# Mutating a nanobody against a fungal neutral protease homolog

A lone arginine stands out among the aspartates, glutamates and uncharged residues of one patch on neutral protease 2 homolog MGYG_00813, from Arthroderma gypseum. This patch of loops and helices is our target site, and the binder is a nanobody.

Target sequence: TSIDMQSCSNRQELQALTAALRASAQLSSMAAQAVQQNQEKYMEYFKDPQYAQTVQSRFQSVAQESSSTSGGGTTYHCTDLMNGCEQGVLAYTLPSQNEVFNCPIYYSDLPPLSNECHAQDQATTTLHELTHNPAVQEPFCEDNGYGYERATALSAEKAVQNADSYALFANGKFLPMSSMLVTQD

Starting nanobody: AVQLQASGGGFVQPGGSLRLSCAASGFTSSLLVMGWFRQAPGKEREFVSYIFLLGGSAYYEDSVKGRFTISRDNSKNTVYLQMNSLRAEDTATYYCAANPYFGKDADEYDYWGQGTQVTVSS

The structures are predictions, and every effect described comes from a computed assessment of the interface rather than a measurement. Residues are numbered sequentially along each chain, not by an antibody scheme. The starting nanobody, our current lead, cannot be placed on the target with confidence.

## Phe52Leu/Tyr101Ser/Lys104Thr

Phe52Leu/Tyr101Ser/Lys104Thr leaves predicted affinity as poor as before. The nanobody loses an aromatic ring in CDR2, and another ring and a positive charge in CDR3. Neither version docks convincingly, so there are no contacts to compare, and the starting sequence stays.

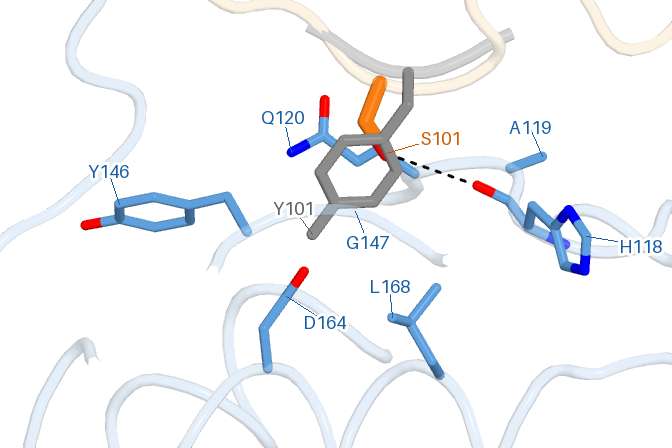
Tyr101Ser, with the old side chain in gray, the new one in orange and target residues, including Gln120, Tyr146, Asp164 and Leu168, in blue. Dashes in these pictures mark polar contacts in a single prediction; the text goes by what most predictions agree on, which may be fewer bonds.

## Ser29Asn/Phe52Arg

With Ser29Asn/Phe52Arg, computed binding is again no better. An amide in CDR1 and a long cationic side chain in CDR2 still leave the nanobody's placement uncertain, and neither is kept.

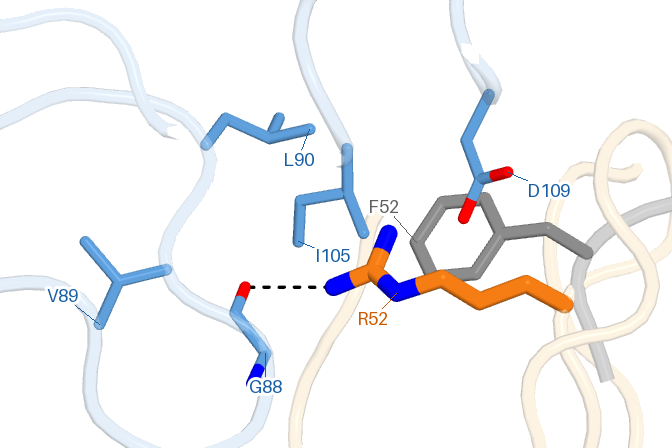
Phe52Arg, shown with target Gly88, Leu90, Ile105 and Asp109.

## Phe52His

Phe52His is predicted to stabilize the complex greatly. The nanobody now has a defined position, in which its His52 lies against Asp109 in a target loop and hydrogen-bonds to it. Histidine keeps a flat ring but adds an NH donor, which probably suits a neighboring carboxylate better than phenylalanine's hydrocarbon ring. As the only mutation, it earns the credit, and this design becomes the current lead.

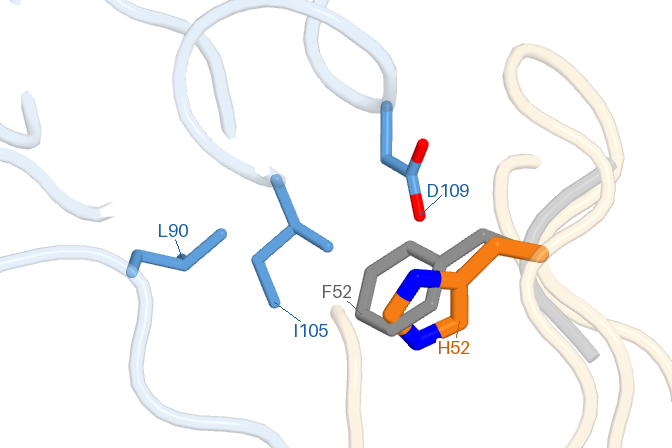
Phe52His with target Leu90, Ile105 and Asp109.

## Pro100Lys/Phe102Val

Predicted affinity is lower with Pro100Lys/Phe102Val, both in CDR3. Binder Pro100 rests on target Ala119 and shares a main-chain hydrogen bond with target Gln120; lysine trades these for a salt bridge to target Glu116. Binder Phe102 spans target Leu90, Asp109 and Leu110, whereas valine packs only against Gly88 and Leu90, though its backbone bond to Gln120 survives.

Elsewhere, CDR1 gains contacts, but binder Leu32 and Leu54 both leave target Pro111. Losing the broad phenyl ring may outweigh the new charge pair, although this design cannot separate the two. The current lead stands.

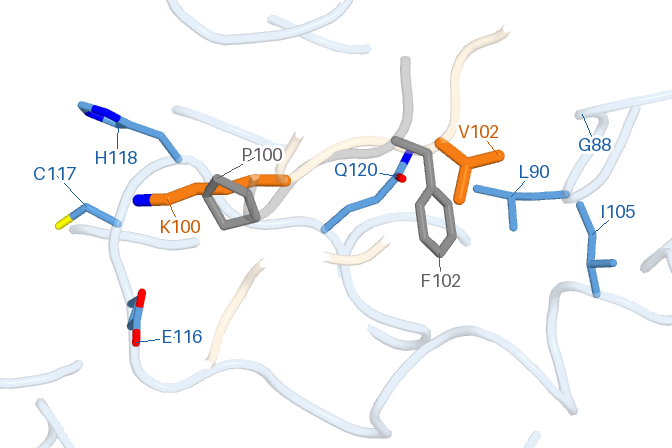
Pro100Lys/Phe102Val with target residues including Gly88, Leu90, Glu116 and Gln120.

## Leu54Phe/Pro100Thr/Gly103Ser

Computed binding goes up with Leu54Phe/Pro100Thr/Gly103Ser. The mutated residues themselves explain little. In CDR2, Leu54 covers target Asp109, Leu110 and Pro111, while phenylalanine only grazes target Ser108 and Asp109. In CDR3, threonine keeps proline's contacts, and position 103 has no lasting partner either way.

The gains lie elsewhere: binder Glu108 settles against target Gly147 and hydrogen-bonds to the backbone of target Tyr148 and Glu149. This may reflect a CDR3 adjustment that repays the losses, among them a salt bridge from binder Asp107 to target Arg150. All three mutations join His52 in the current lead.

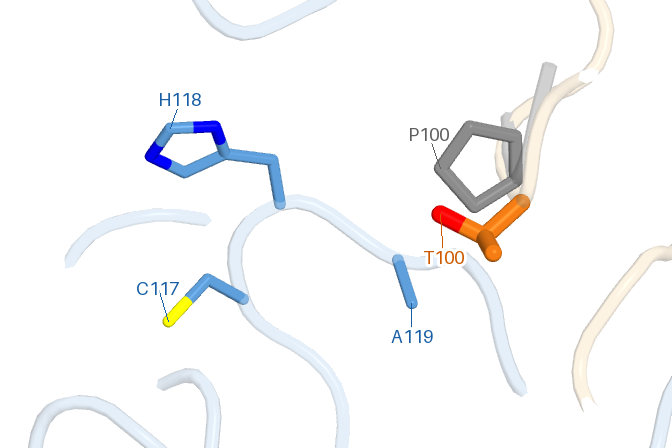
Pro100Thr with target Cys117, His118 and Ala119.

## Ser30Leu/Glu108Gln

Ser30Leu/Glu108Gln is expected to hurt badly, and the nanobody no longer docks reliably. In the current lead, CDR1 Ser30 touches target Glu116, and CDR3 Glu108 hydrogen-bonds to the backbone of target Tyr148, Glu149 and Arg150. A carboxylate is well suited to a row of backbone NH groups at the start of a helix, and neutral glutamine would plausibly hold them less well. The bulkier leucine could also contribute, and both mutations are dropped.

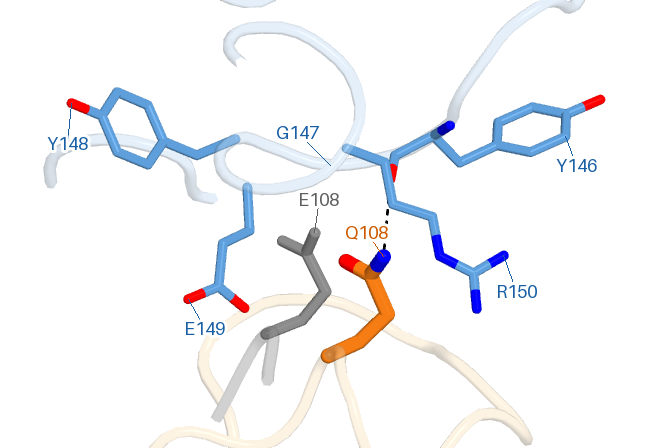
Glu108Gln with the target stretch from Tyr146 to Arg150.

## His52Tyr

Predicted affinity is much lower with His52Tyr. Tyrosine lies against target Ile105 and Asp109, but its hydrogen bond goes to the backbone of target Gly88 instead of to Asp109. The nanobody shifts, and its Leu32 loses target Pro111 and Gln120. The longer side chain seems to put its donor in a less useful place, so histidine stays.

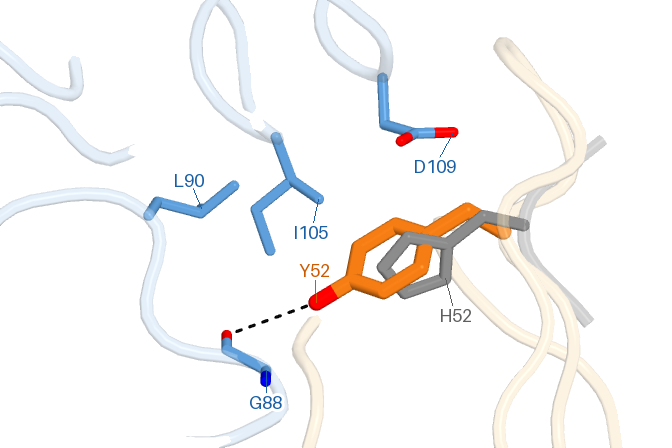
His52Tyr with target Gly88, Leu90, Ile105 and Asp109.

## Ala58Asn/Thr100Asn/Asp105Gln

Together, Ala58Asn/Thr100Asn/Asp105Gln are predicted to destabilize the complex. Binder position 58, in CDR2, loses a glancing contact with target Gln87. Binder Asn100 keeps threonine's contacts and adds a hydrogen bond to the backbone of target Cys117. In CDR3, Gln105 replaces the aspartate's salt bridge to target Arg150 with a hydrogen bond and packing.

That lost charge is a possible cause, but binder Asp107 picks up a salt bridge to the same arginine, so the contacts give no clear answer. None of the three is kept.

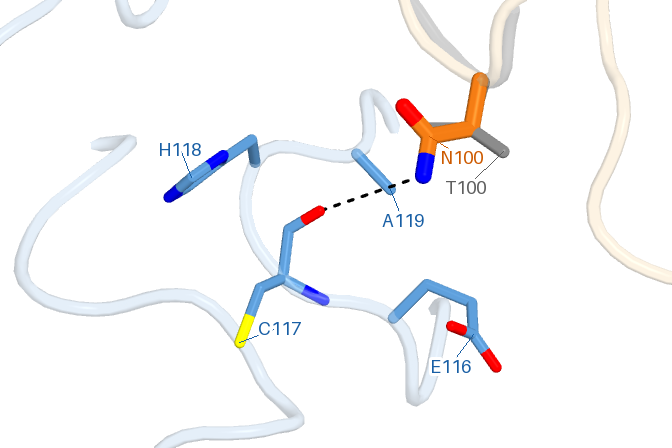
Thr100Asn with target Glu116, Cys117, His118 and Ala119.

## Ser30Lys

Computed binding goes down with Ser30Lys. Like serine, the lysine touches target Glu116, and it forms no salt bridge. The contacts do not explain the decline, but placing opposite charges near each other evidently does not guarantee a useful pair. The current lead keeps serine.

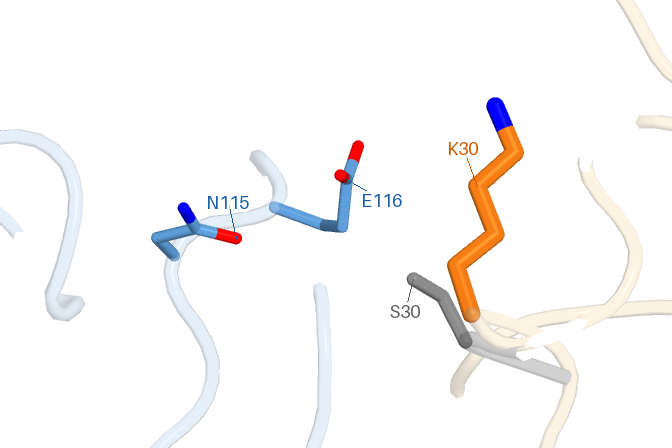
Ser30Lys with target Asn115 and Glu116.

## Thr100Ile/Glu108Asn

Thr100Ile/Glu108Asn is predicted to destabilize the complex severely. Isoleucine preserves the contacts with target Ala119 and Gln120. Binder Asn108, shorter than glutamate and uncharged, gives up the backbone of target Tyr148 through Arg150 and bonds to that of Tyr146 instead. Binder Tyr101 also loses its hold on target Gly147 and Leu168.

The salt bridge from binder Asp107 to target Arg150 reappears without rescuing the design, which is set aside. The contacts point to the asparagine, though it is not tested alone.

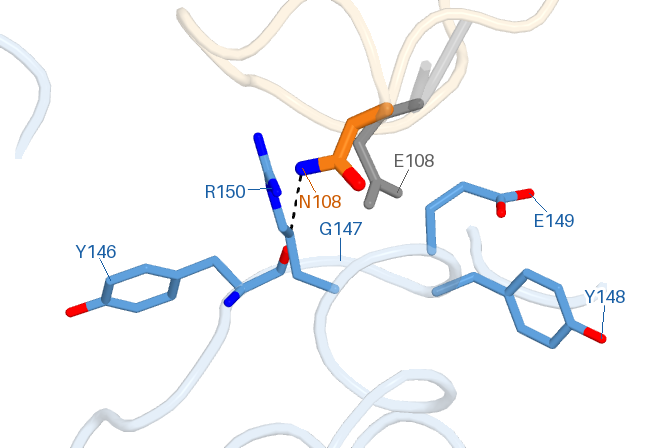
Glu108Asn with target Tyr146, Gly147, Tyr148, Glu149 and Arg150.

## His52Phe/Phe54Arg/Glu108Asp

With His52Phe/Phe54Arg/Glu108Asp, computed binding goes down sharply. Binder Phe52 touches target Ile105 and Asp109 but cannot donate histidine's hydrogen bond. Binder Arg54 lies along target Asp109, Leu110 and Pro111 without forming a salt bridge. Binder Asp108 pairs with the charge of target Arg150 but loses the helix backbone, suggesting that reach matters there as well as charge.

Binder Tyr101 also loses its hydrogen bonds to target Gly147 and Asp164. No single mutation can be blamed, and the current lead is unchanged.

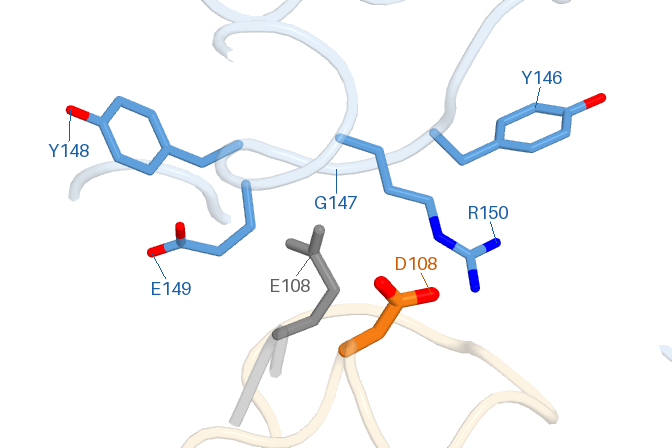
Glu108Asp with target residues Tyr146 through Arg150.

## His52Leu/Ala106Arg

His52Leu/Ala106Arg is expected to hurt. Leucine sits against target Ile105 and Asp109 with no hydrogen bond, while CDR3 position 106 makes no consistent contact as either residue. Some contacts appear elsewhere, but binder Leu32, Tyr101 and Phe102 lose their packing against target Pro111, Leu168 and Asp109, respectively. The missing histidine is the likelier cause, and neither mutation is retained.

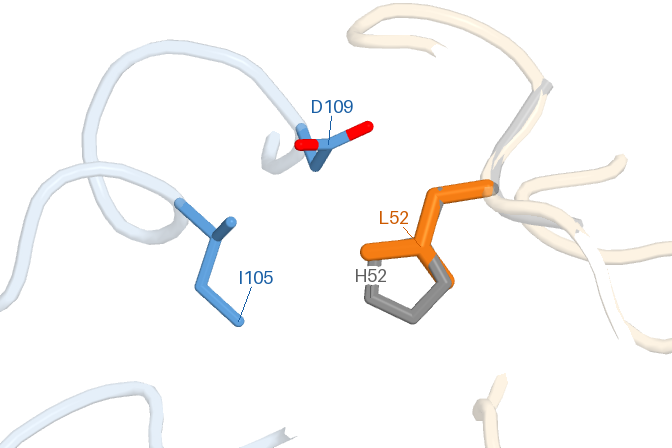
His52Leu with target Ile105 and Asp109.

## His52Arg

For His52Arg alone, predicted affinity is far lower. Arginine might seem a natural partner for target Asp109, yet the nanobody's placement becomes uncertain, leaving no new contacts to inspect. Presumably this position needs histidine's compact shape as well as a donor. His52 remains.

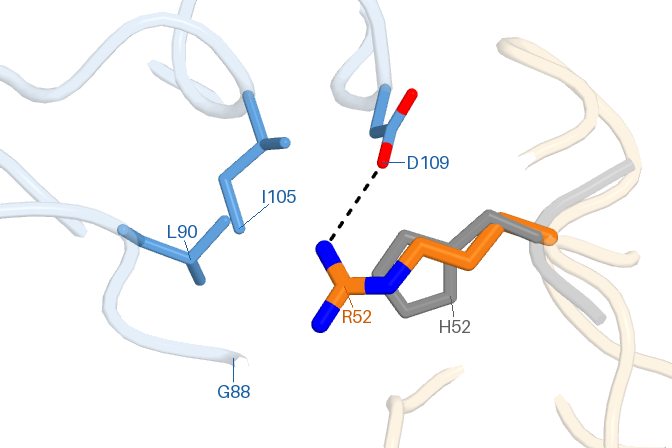
His52Arg, shown with target Gly88, Leu90, Ile105 and Asp109.

## Phe54Leu/Thr100Lys

Predicted affinity is higher with Phe54Leu/Thr100Lys. The restored binder Leu54 again covers target Asp109, Leu110 and Pro111, where phenylalanine makes only light contact with the loop. Binder Lys100 retains the contacts with target Ala119 and Gln120, and adds a salt bridge to Glu116 and a hydrogen bond to the Cys117 backbone.

Either mutation may contribute, and both enter the current lead. The same lysine appears in the unfavorable Pro100Lys/Phe102Val design, which suggests that the valine or the surrounding sequence is the trouble there.

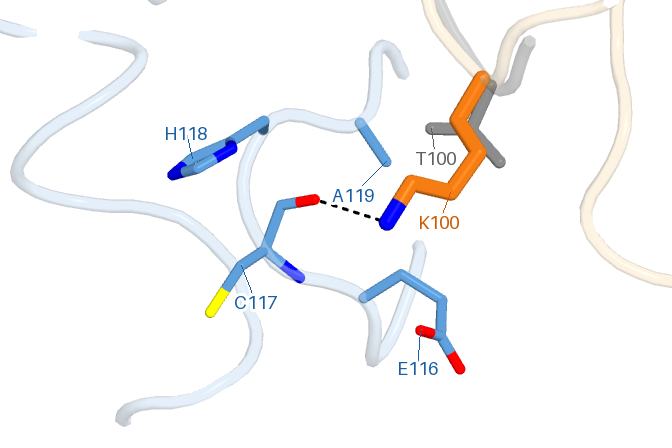
Thr100Lys with target Glu116, Cys117, His118 and Ala119.

## Phe52His/Pro100Lys/Gly103Ser

The best design overall differs from the start by Phe52His/Pro100Lys/Gly103Ser. Its predicted affinity is far higher, and its interface is modelled with confidence.

Final nanobody: AVQLQASGGGFVQPGGSLRLSCAASGFTSSLLVMGWFRQAPGKEREFVSYIHLLGGSAYYEDSVKGRFTISRDNSKNTVYLQMNSLRAEDTATYYCAANKYFSKDADEYDYWGQGTQVTVSS

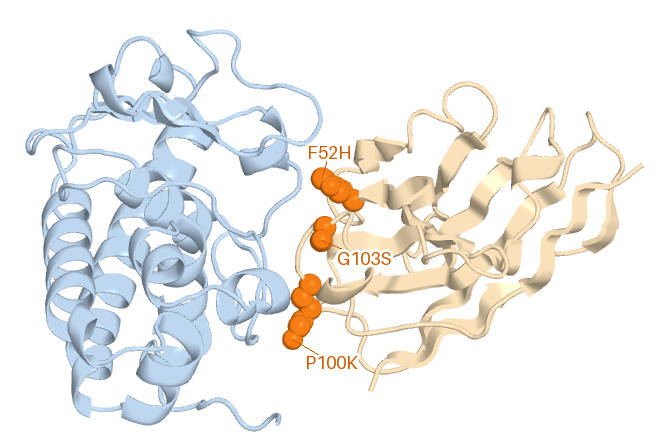
The whole complex, with the target in pale blue, the nanobody in pale orange and the Phe52His/Pro100Lys/Gly103Ser side chains as orange spheres.

## What this target wants from a binder

The predictions most clearly favor histidine at binder position 52, a compact hydrogen-bonding partner for target Asp109. They also favor glutamate at binder position 108, reaching the backbone of target Tyr148 through Arg150, although every replacement there comes with other mutations. Two charge pairs are likewise supported only by combined changes: binder Lys100 with target Glu116, and binder Asp105 with target Arg150.

Around these, the favored model places binder Leu32 and Leu54 against target Pro111, and binder Phe102 across target Leu90 and Leu110. Binder Tyr101 offers a ring to target Leu168 and hydrogen bonds to Gly147 and Asp164. Binder Ser103 is carried along with no demonstrated role.

The predictions argue against longer or purely hydrophobic side chains at binder position 52, shorter or neutral ones at 108, lysine at 30 and, more tentatively, a small side chain at 102. Despite the site's acidic residues, added positive charge appears useful only where it can reach a partner while preserving the neighboring contacts.